Mutating an antibody against a Faecalibacterium relaxase

The target is a relaxase from Faecalibacterium, or possibly one domain of it. The site is mostly helical, mixing hydrophobic patches with charged and polar side chains, and includes one loop.

Target sequence: MTDEDALNQRITELETKYHDSLAVVKDLEGRMKANKELRYHVAAYTSTKNVAQQLKTAKRPAAFEEQHRAELTAYRVAAAYFKANNITKLPSPKNLEAEYAQLASEKAKFYEQYKEAKEELLKLKTAKQNVASFFREEEPAQQER

Starting antibody Fv: VH: EVQLVESGGGLIQPGGSLRLSCAASGLDSILAEYHWVRQAPGKGLEWVSVLQLGSKTYYADSVKGRFTISRNNSKNTLYLQMNSLRAEDTAIYYCARHLGLSSLSWGQGTLVTVSS VL: DIQMTQSPSSVSASVGDRVTITCRASQGAYLFLAWYQQKPGKAPQLLIYATSYLLSGVPPRFSGSGSGTDFTLTITSLQPEDFASYYCQQYRGWTPRTFGGGTKVEIK

All structures and binding effects here are computed predictions, not experimental findings. Numbering runs sequentially along each chain. Antibody residues are marked heavy or light, and all others belong to the target. Each round mutates the reference, meaning the best design so far.

Round 1 tries heavy S103T in CDR-H3, where the serine grazes Gln102 and Glu106. Predicted affinity stays about the same, and the reference stands. Threonine hydrogen bonds to Gln102, but heavy Ile30 loses its contact with Pro91, which may offset any gain.

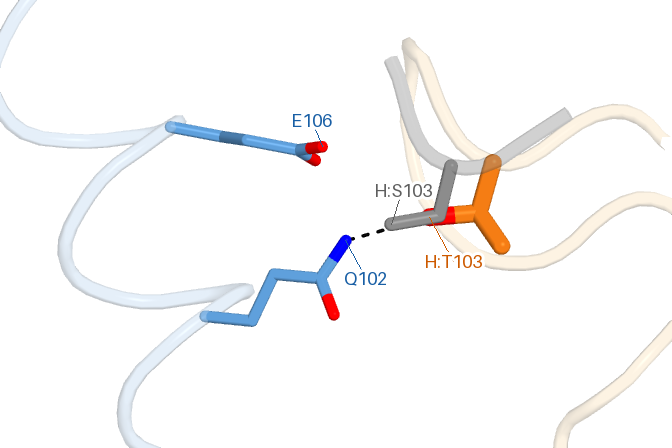
Heavy S103T, with the old side chain gray, the new one orange, and target Gln102 and Glu106 blue. Here and below, any dashes link polar atoms that lie close in one sampled model; some don't hold up in repeat predictions, and the text doesn't count them.

Round 2 makes heavy D28T in CDR-H1, replacing an aspartate that only brushes Asn95 and Glu99. Engagement is expected to be preserved, and the mutation is not kept. Threonine just reaches Glu99, so neither side chain seems to contribute much.

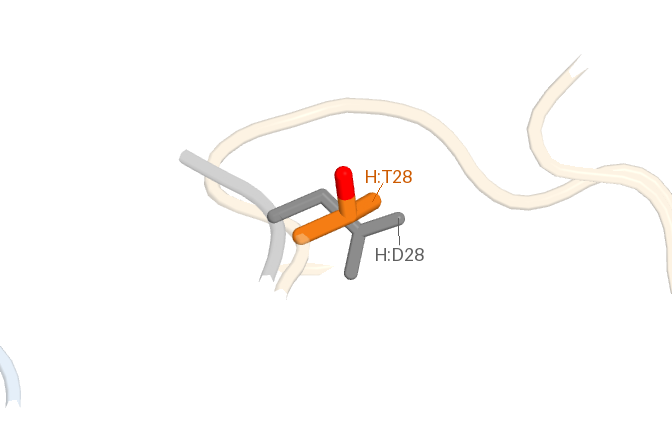
Heavy D28T, with no target residue close enough to draw.

Round 3 brings light F32W to CDR-L1, where phenylalanine rests against Ala23, Val24 and Asp27. The mutation weakens predicted binding. Tryptophan keeps only Val24, and heavy Leu101 loses that same residue, suggesting that the larger ring fits this shared patch poorly.

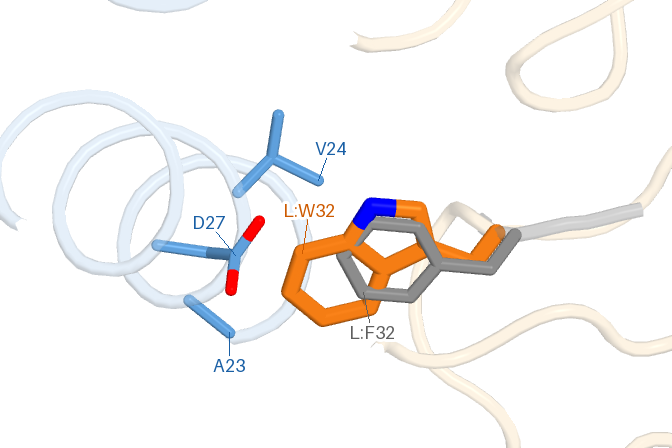
Light F32W beside target Ala23, Val24 and Asp27.

Round 4 tests heavy G100S in CDR-H3, where glycine makes faint contact with Leu28, Arg31, Leu103 and Glu106. The bottom line is improved predicted binding, and this becomes the reference. Serine adds a hydrogen bond to Glu106. The likely benefit is a small hydroxyl donor placed beside a carboxylate, where glycine has no side chain to offer.

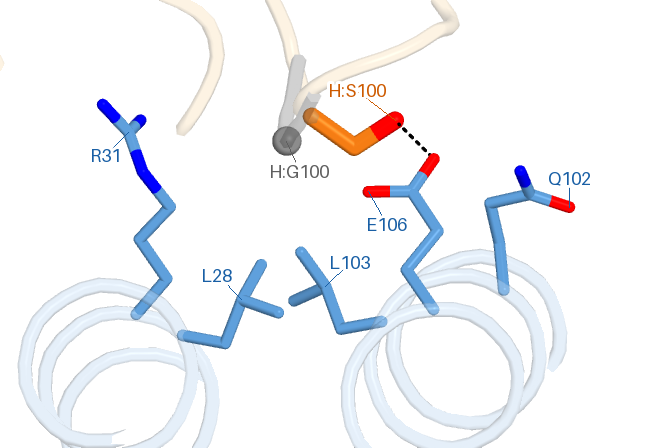
Heavy G100S among target Leu28, Arg31, Gln102, Leu103 and Glu106.

Round 5 makes heavy L31I in CDR-H1, where leucine lies against Ala34, Asn35 and Leu38. Carrying it, the antibody is predicted to attach more firmly, so it joins heavy G100S in the reference. Isoleucine trades Leu38 for Glu99, while heavy Ile30 picks up Leu38 and heavy Asn73, in the framework, hydrogen bonds to the side chain and backbone of Thr88. Branching closer to the backbone may let this whole region settle better.

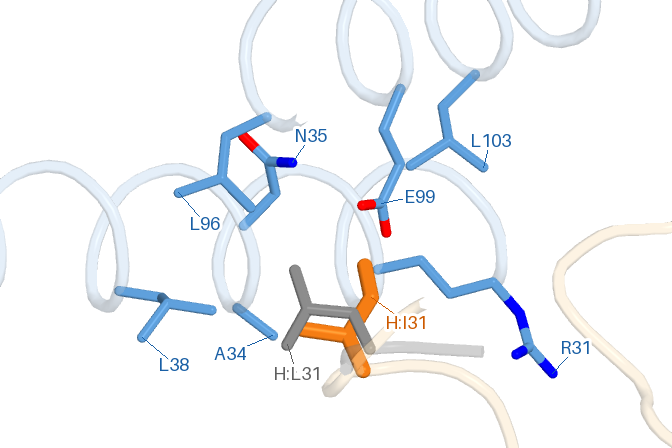
Heavy L31I with target residues including Ala34, Asn35, Leu38 and Glu99.

Round 6 tries heavy S29T in CDR-H1, where serine hydrogen bonds to Glu99. Predicted affinity goes down sharply. Threonine has a hydroxyl too, yet merely skims Leu96 and Glu99. Heavy Ile30 loses Pro91 and heavy Asn73 loses Thr88. The extra methyl probably displaces the loop, at a cost that a new salt bridge from heavy Arg97 to Glu99 cannot cover.

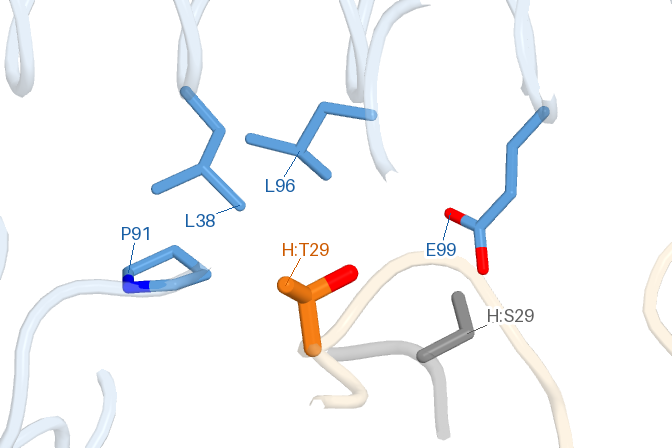
Heavy S29T near target Leu38, Pro91, Leu96 and Glu99.

Round 7 puts light L31I into CDR-L1, where leucine sits against Asp20 and Val24. Engagement is expected to be badly impaired. Isoleucine scarcely reaches Asp20, light Tyr30 loses Ala23, and light Phe32 exchanges Asp27 for Asp20. Leucine's shape seems to matter here, since an equally hydrophobic isomer cannot stand in for it.

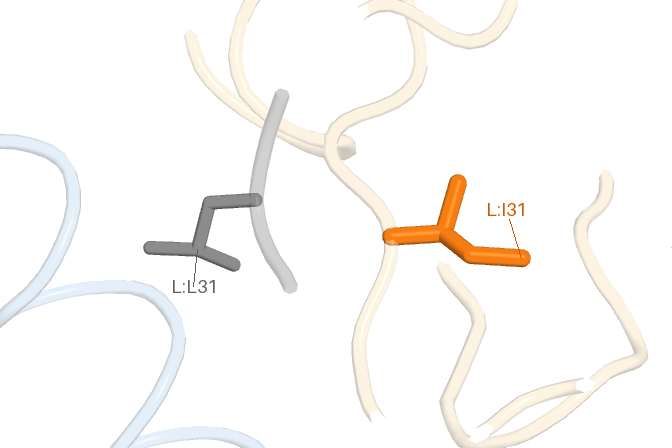
Light L31I, with the old antibody laid onto the new pose and no target residue close enough to draw.

Round 8 tests heavy S55G in CDR-H2, where serine lightly touches Ala84, Asn85 and Asn86. The mutation weakens modelled binding. Glycine retains only a glancing contact with Asn86. Such faint contacts explain little, though glycine may make the loop too flexible.

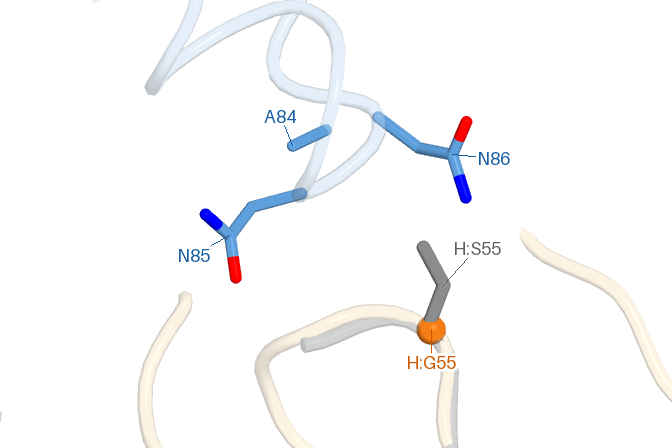
Heavy S55G beside target Ala84, Asn85 and Asn86.

Round 9 replaces that same loosely engaged serine through heavy S55N. The computed verdict is binding essentially unaffected, so serine stays. Asparagine brushes the same three residues, suggesting that either small polar side chain will do.

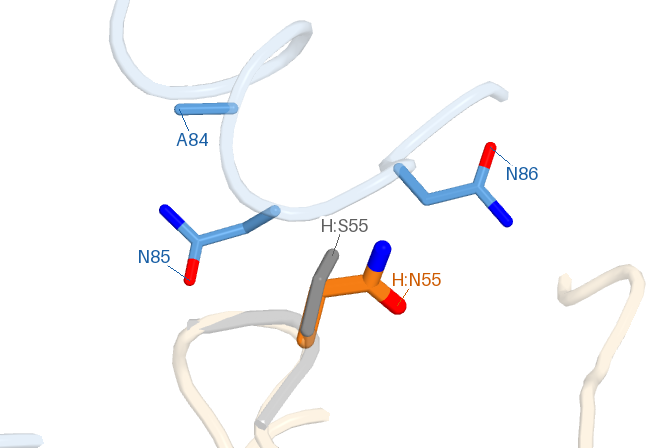
Heavy S55N beside target Ala84, Asn85 and Asn86.

Round 10 makes light Y53N in CDR-L2, where tyrosine leans on Lys109 and Phe110 and hydrogen bonds to Gln113. With it, the antibody is predicted to attach less firmly. Asparagine replaces all this with a hydrogen bond to Lys109, and probably lacks the ring's broad surface and reach.

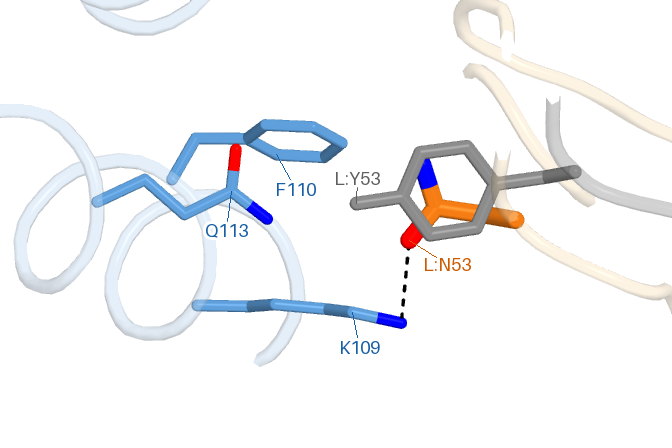
Light Y53N with target Lys109, Phe110 and Gln113.

Round 11 tries heavy S29R, again replacing the serine that hydrogen bonds to Glu99. Predicted affinity falls steeply. Arginine lies against Glu99 and forms a salt bridge with it, but heavy Asn73 loses its hydrogen bonds to Thr88 and Lys89. Making room for the long side chain appears to cost more than the charge pair returns.

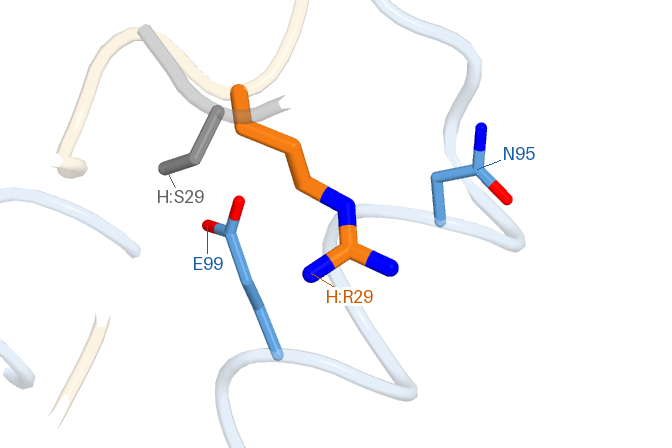
Heavy S29R near target Asn95 and Glu99.

Round 12 swaps the same partner of Glu99 through heavy S29Y. Engagement is expected to suffer severely. Tyrosine presses against Glu99 without the hydrogen bond, and heavy Leu101 loses Phe110. Together, the substitutions here suggest a need for a hydroxyl on a very small side chain.

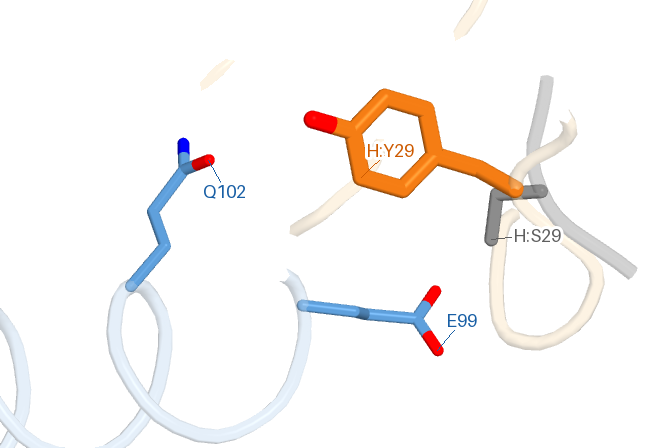
Heavy S29Y near target Glu99 and Gln102.

Round 13 tests heavy L101F in CDR-H3, where leucine contacts Val24 and Phe110 while its backbone hydrogen bonds to Glu106. The mutation weakens predicted binding. Phenylalanine meets Val24 and Asp27, giving up Phe110 and that backbone bond. A rigid ring seems less able to span the two hydrophobic residues.

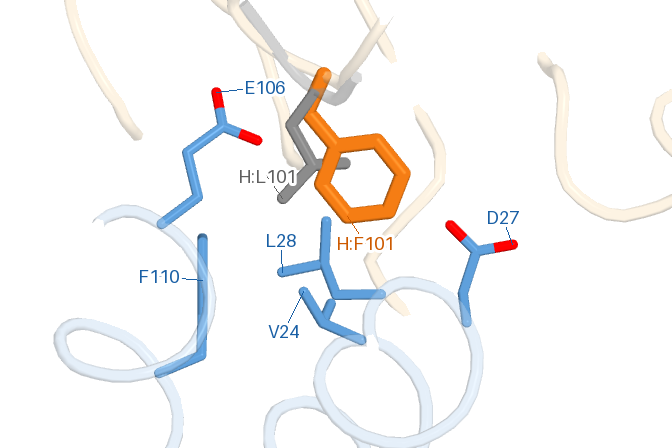
Heavy L101F among target Val24, Asp27, Leu28, Glu106 and Phe110.

Round 14 makes heavy G54T in CDR-H2, where the glycine backbone hydrogen bonds to Asn85. The upshot is far poorer predicted binding. Threonine only grazes Asn85, and heavy Ile31 loses Ala34. The bond may depend on a backbone conformation that glycine adopts easily and a branched residue resists.

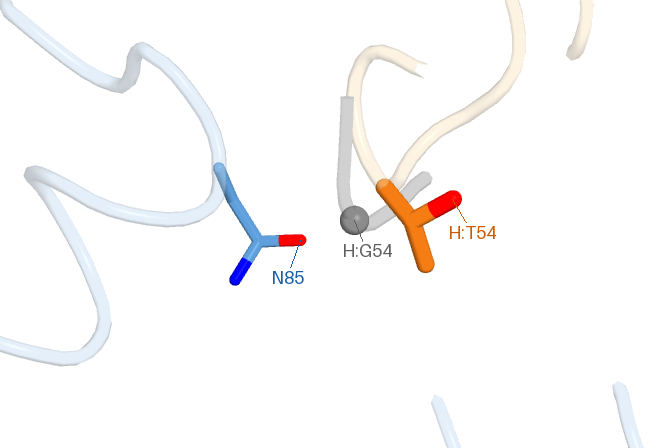
Heavy G54T beside target Asn85.

Round 15 tries light L31R, replacing the leucine that covers Asp20 and Val24. Carrying it, the antibody is predicted to hold much less firmly. Arginine settles on His19 and Ala23 with no salt bridge to Asp20, and heavy Leu101 loses Phe110 and its bond to Glu106. As with isoleucine, leaving Val24 accompanies a wider rearrangement, the likely source of the damage.

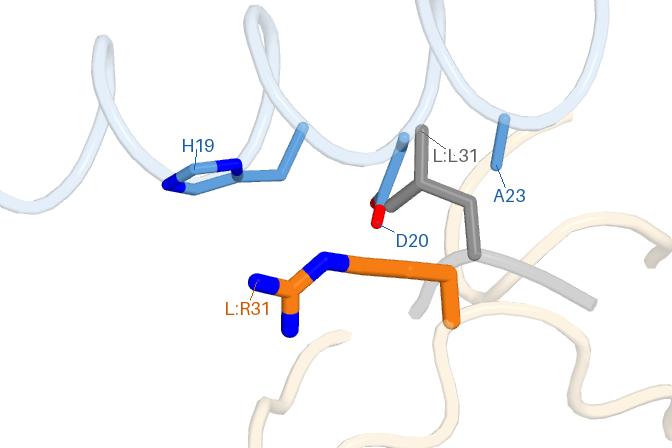
Light L31R near target His19, Asp20 and Ala23, with the old antibody laid onto the new pose.

Round 16 tests heavy L99F in CDR-H3, where leucine rests on Glu99 and its backbone hydrogen bonds to Arg31. Predicted affinity holds roughly level, so leucine stays. Phenylalanine keeps both interactions and adds contact with Gln102 and Leu103. There seems to be room for a ring, though the added contacts bring no clear gain.

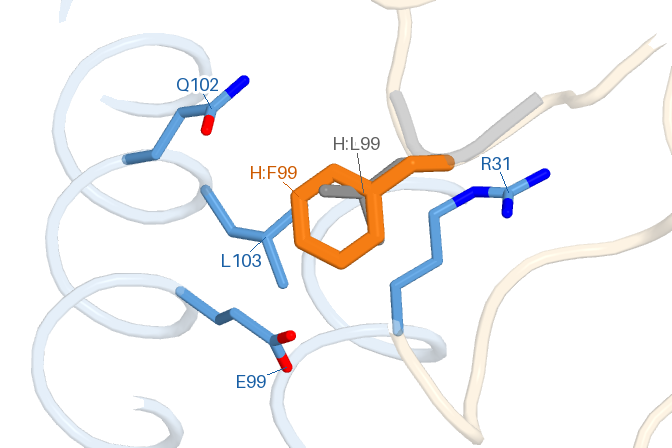
Heavy L99F with target Arg31, Glu99, Gln102 and Leu103.

Round 17 makes heavy S103R, where the serine now hydrogen bonds to Gln102. Engagement is expected to be greatly impaired. Arginine lies against Gln102 without that bond, while heavy Ile30 loses Pro91 and heavy Asn73 loses Thr88. Since threonine is tolerated in the starting design, arginine's bulk or charge is the probable cause.

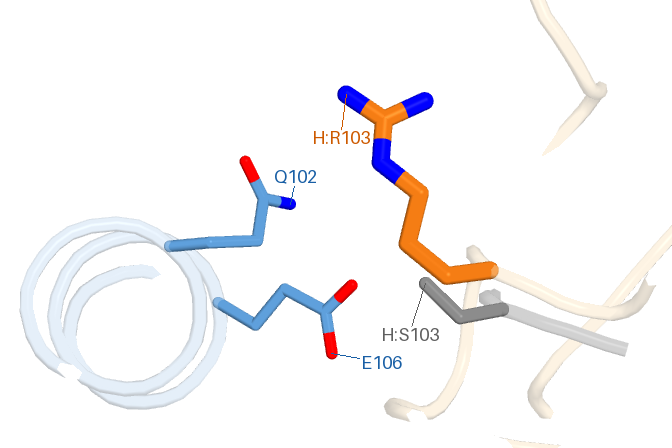
Heavy S103R beside target Gln102 and Glu106.

The best design is the round 5 reference, carrying heavy G100S and heavy L31I. Its predicted binding is far better than the starting design's, with moderate confidence in the modelled interface.

Final sequence: VH: EVQLVESGGGLIQPGGSLRLSCAASGLDSIIAEYHWVRQAPGKGLEWVSVLQLGSKTYYADSVKGRFTISRNNSKNTLYLQMNSLRAEDTAIYYCARHLSLSSLSWGQGTLVTVSS VL: DIQMTQSPSSVSASVGDRVTITCRASQGAYLFLAWYQQKPGKAPQLLIYATSYLLSGVPPRFSGSGSGTDFTLTITSLQPEDFASYYCQQYRGWTPRTFGGGTKVEIK

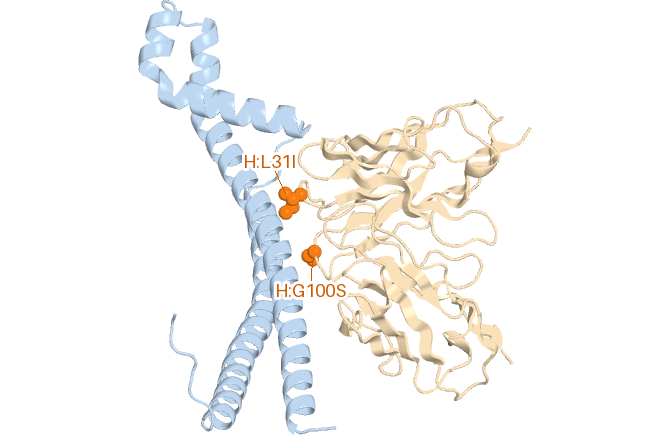
The final complex, with the target pale blue, the antibody pale orange, and the heavy G100S and heavy L31I side chains as orange spheres.

Against this target, the predictions favor small hydroxyl side chains facing its polar helical surface: heavy Ser29 for Glu99, heavy Ser100 and heavy Ser102 for Glu106, and serine or threonine at heavy 103 for Gln102. Heavy Glu33 supplies a salt bridge to Arg31, though no round tests it. Around the target's loop, they favor glycine at heavy 54, a small polar residue at heavy 55, and keeping heavy Asn73 bonded to Thr88.

The hydrophobic contacts call for particular shapes. The favored design sets heavy Ile30 on Leu38, Ile87 and Pro91, and heavy Ile31 on Ala34 and Asn35. Light Leu31, light Phe32 and heavy Leu101 gather around Val24, while heavy Leu101 and light Tyr53 share Phe110. Heavy 28 and heavy 99 each tolerate the substitution tried. The predictions argue against enlarging heavy 29, heavy 54, heavy 101 or light 32, reshaping light 31, removing the ring at light 53, or putting glycine at heavy 55. They also disfavor arginine at heavy 29, heavy 103 and light 31, even though an acidic target residue lies near each.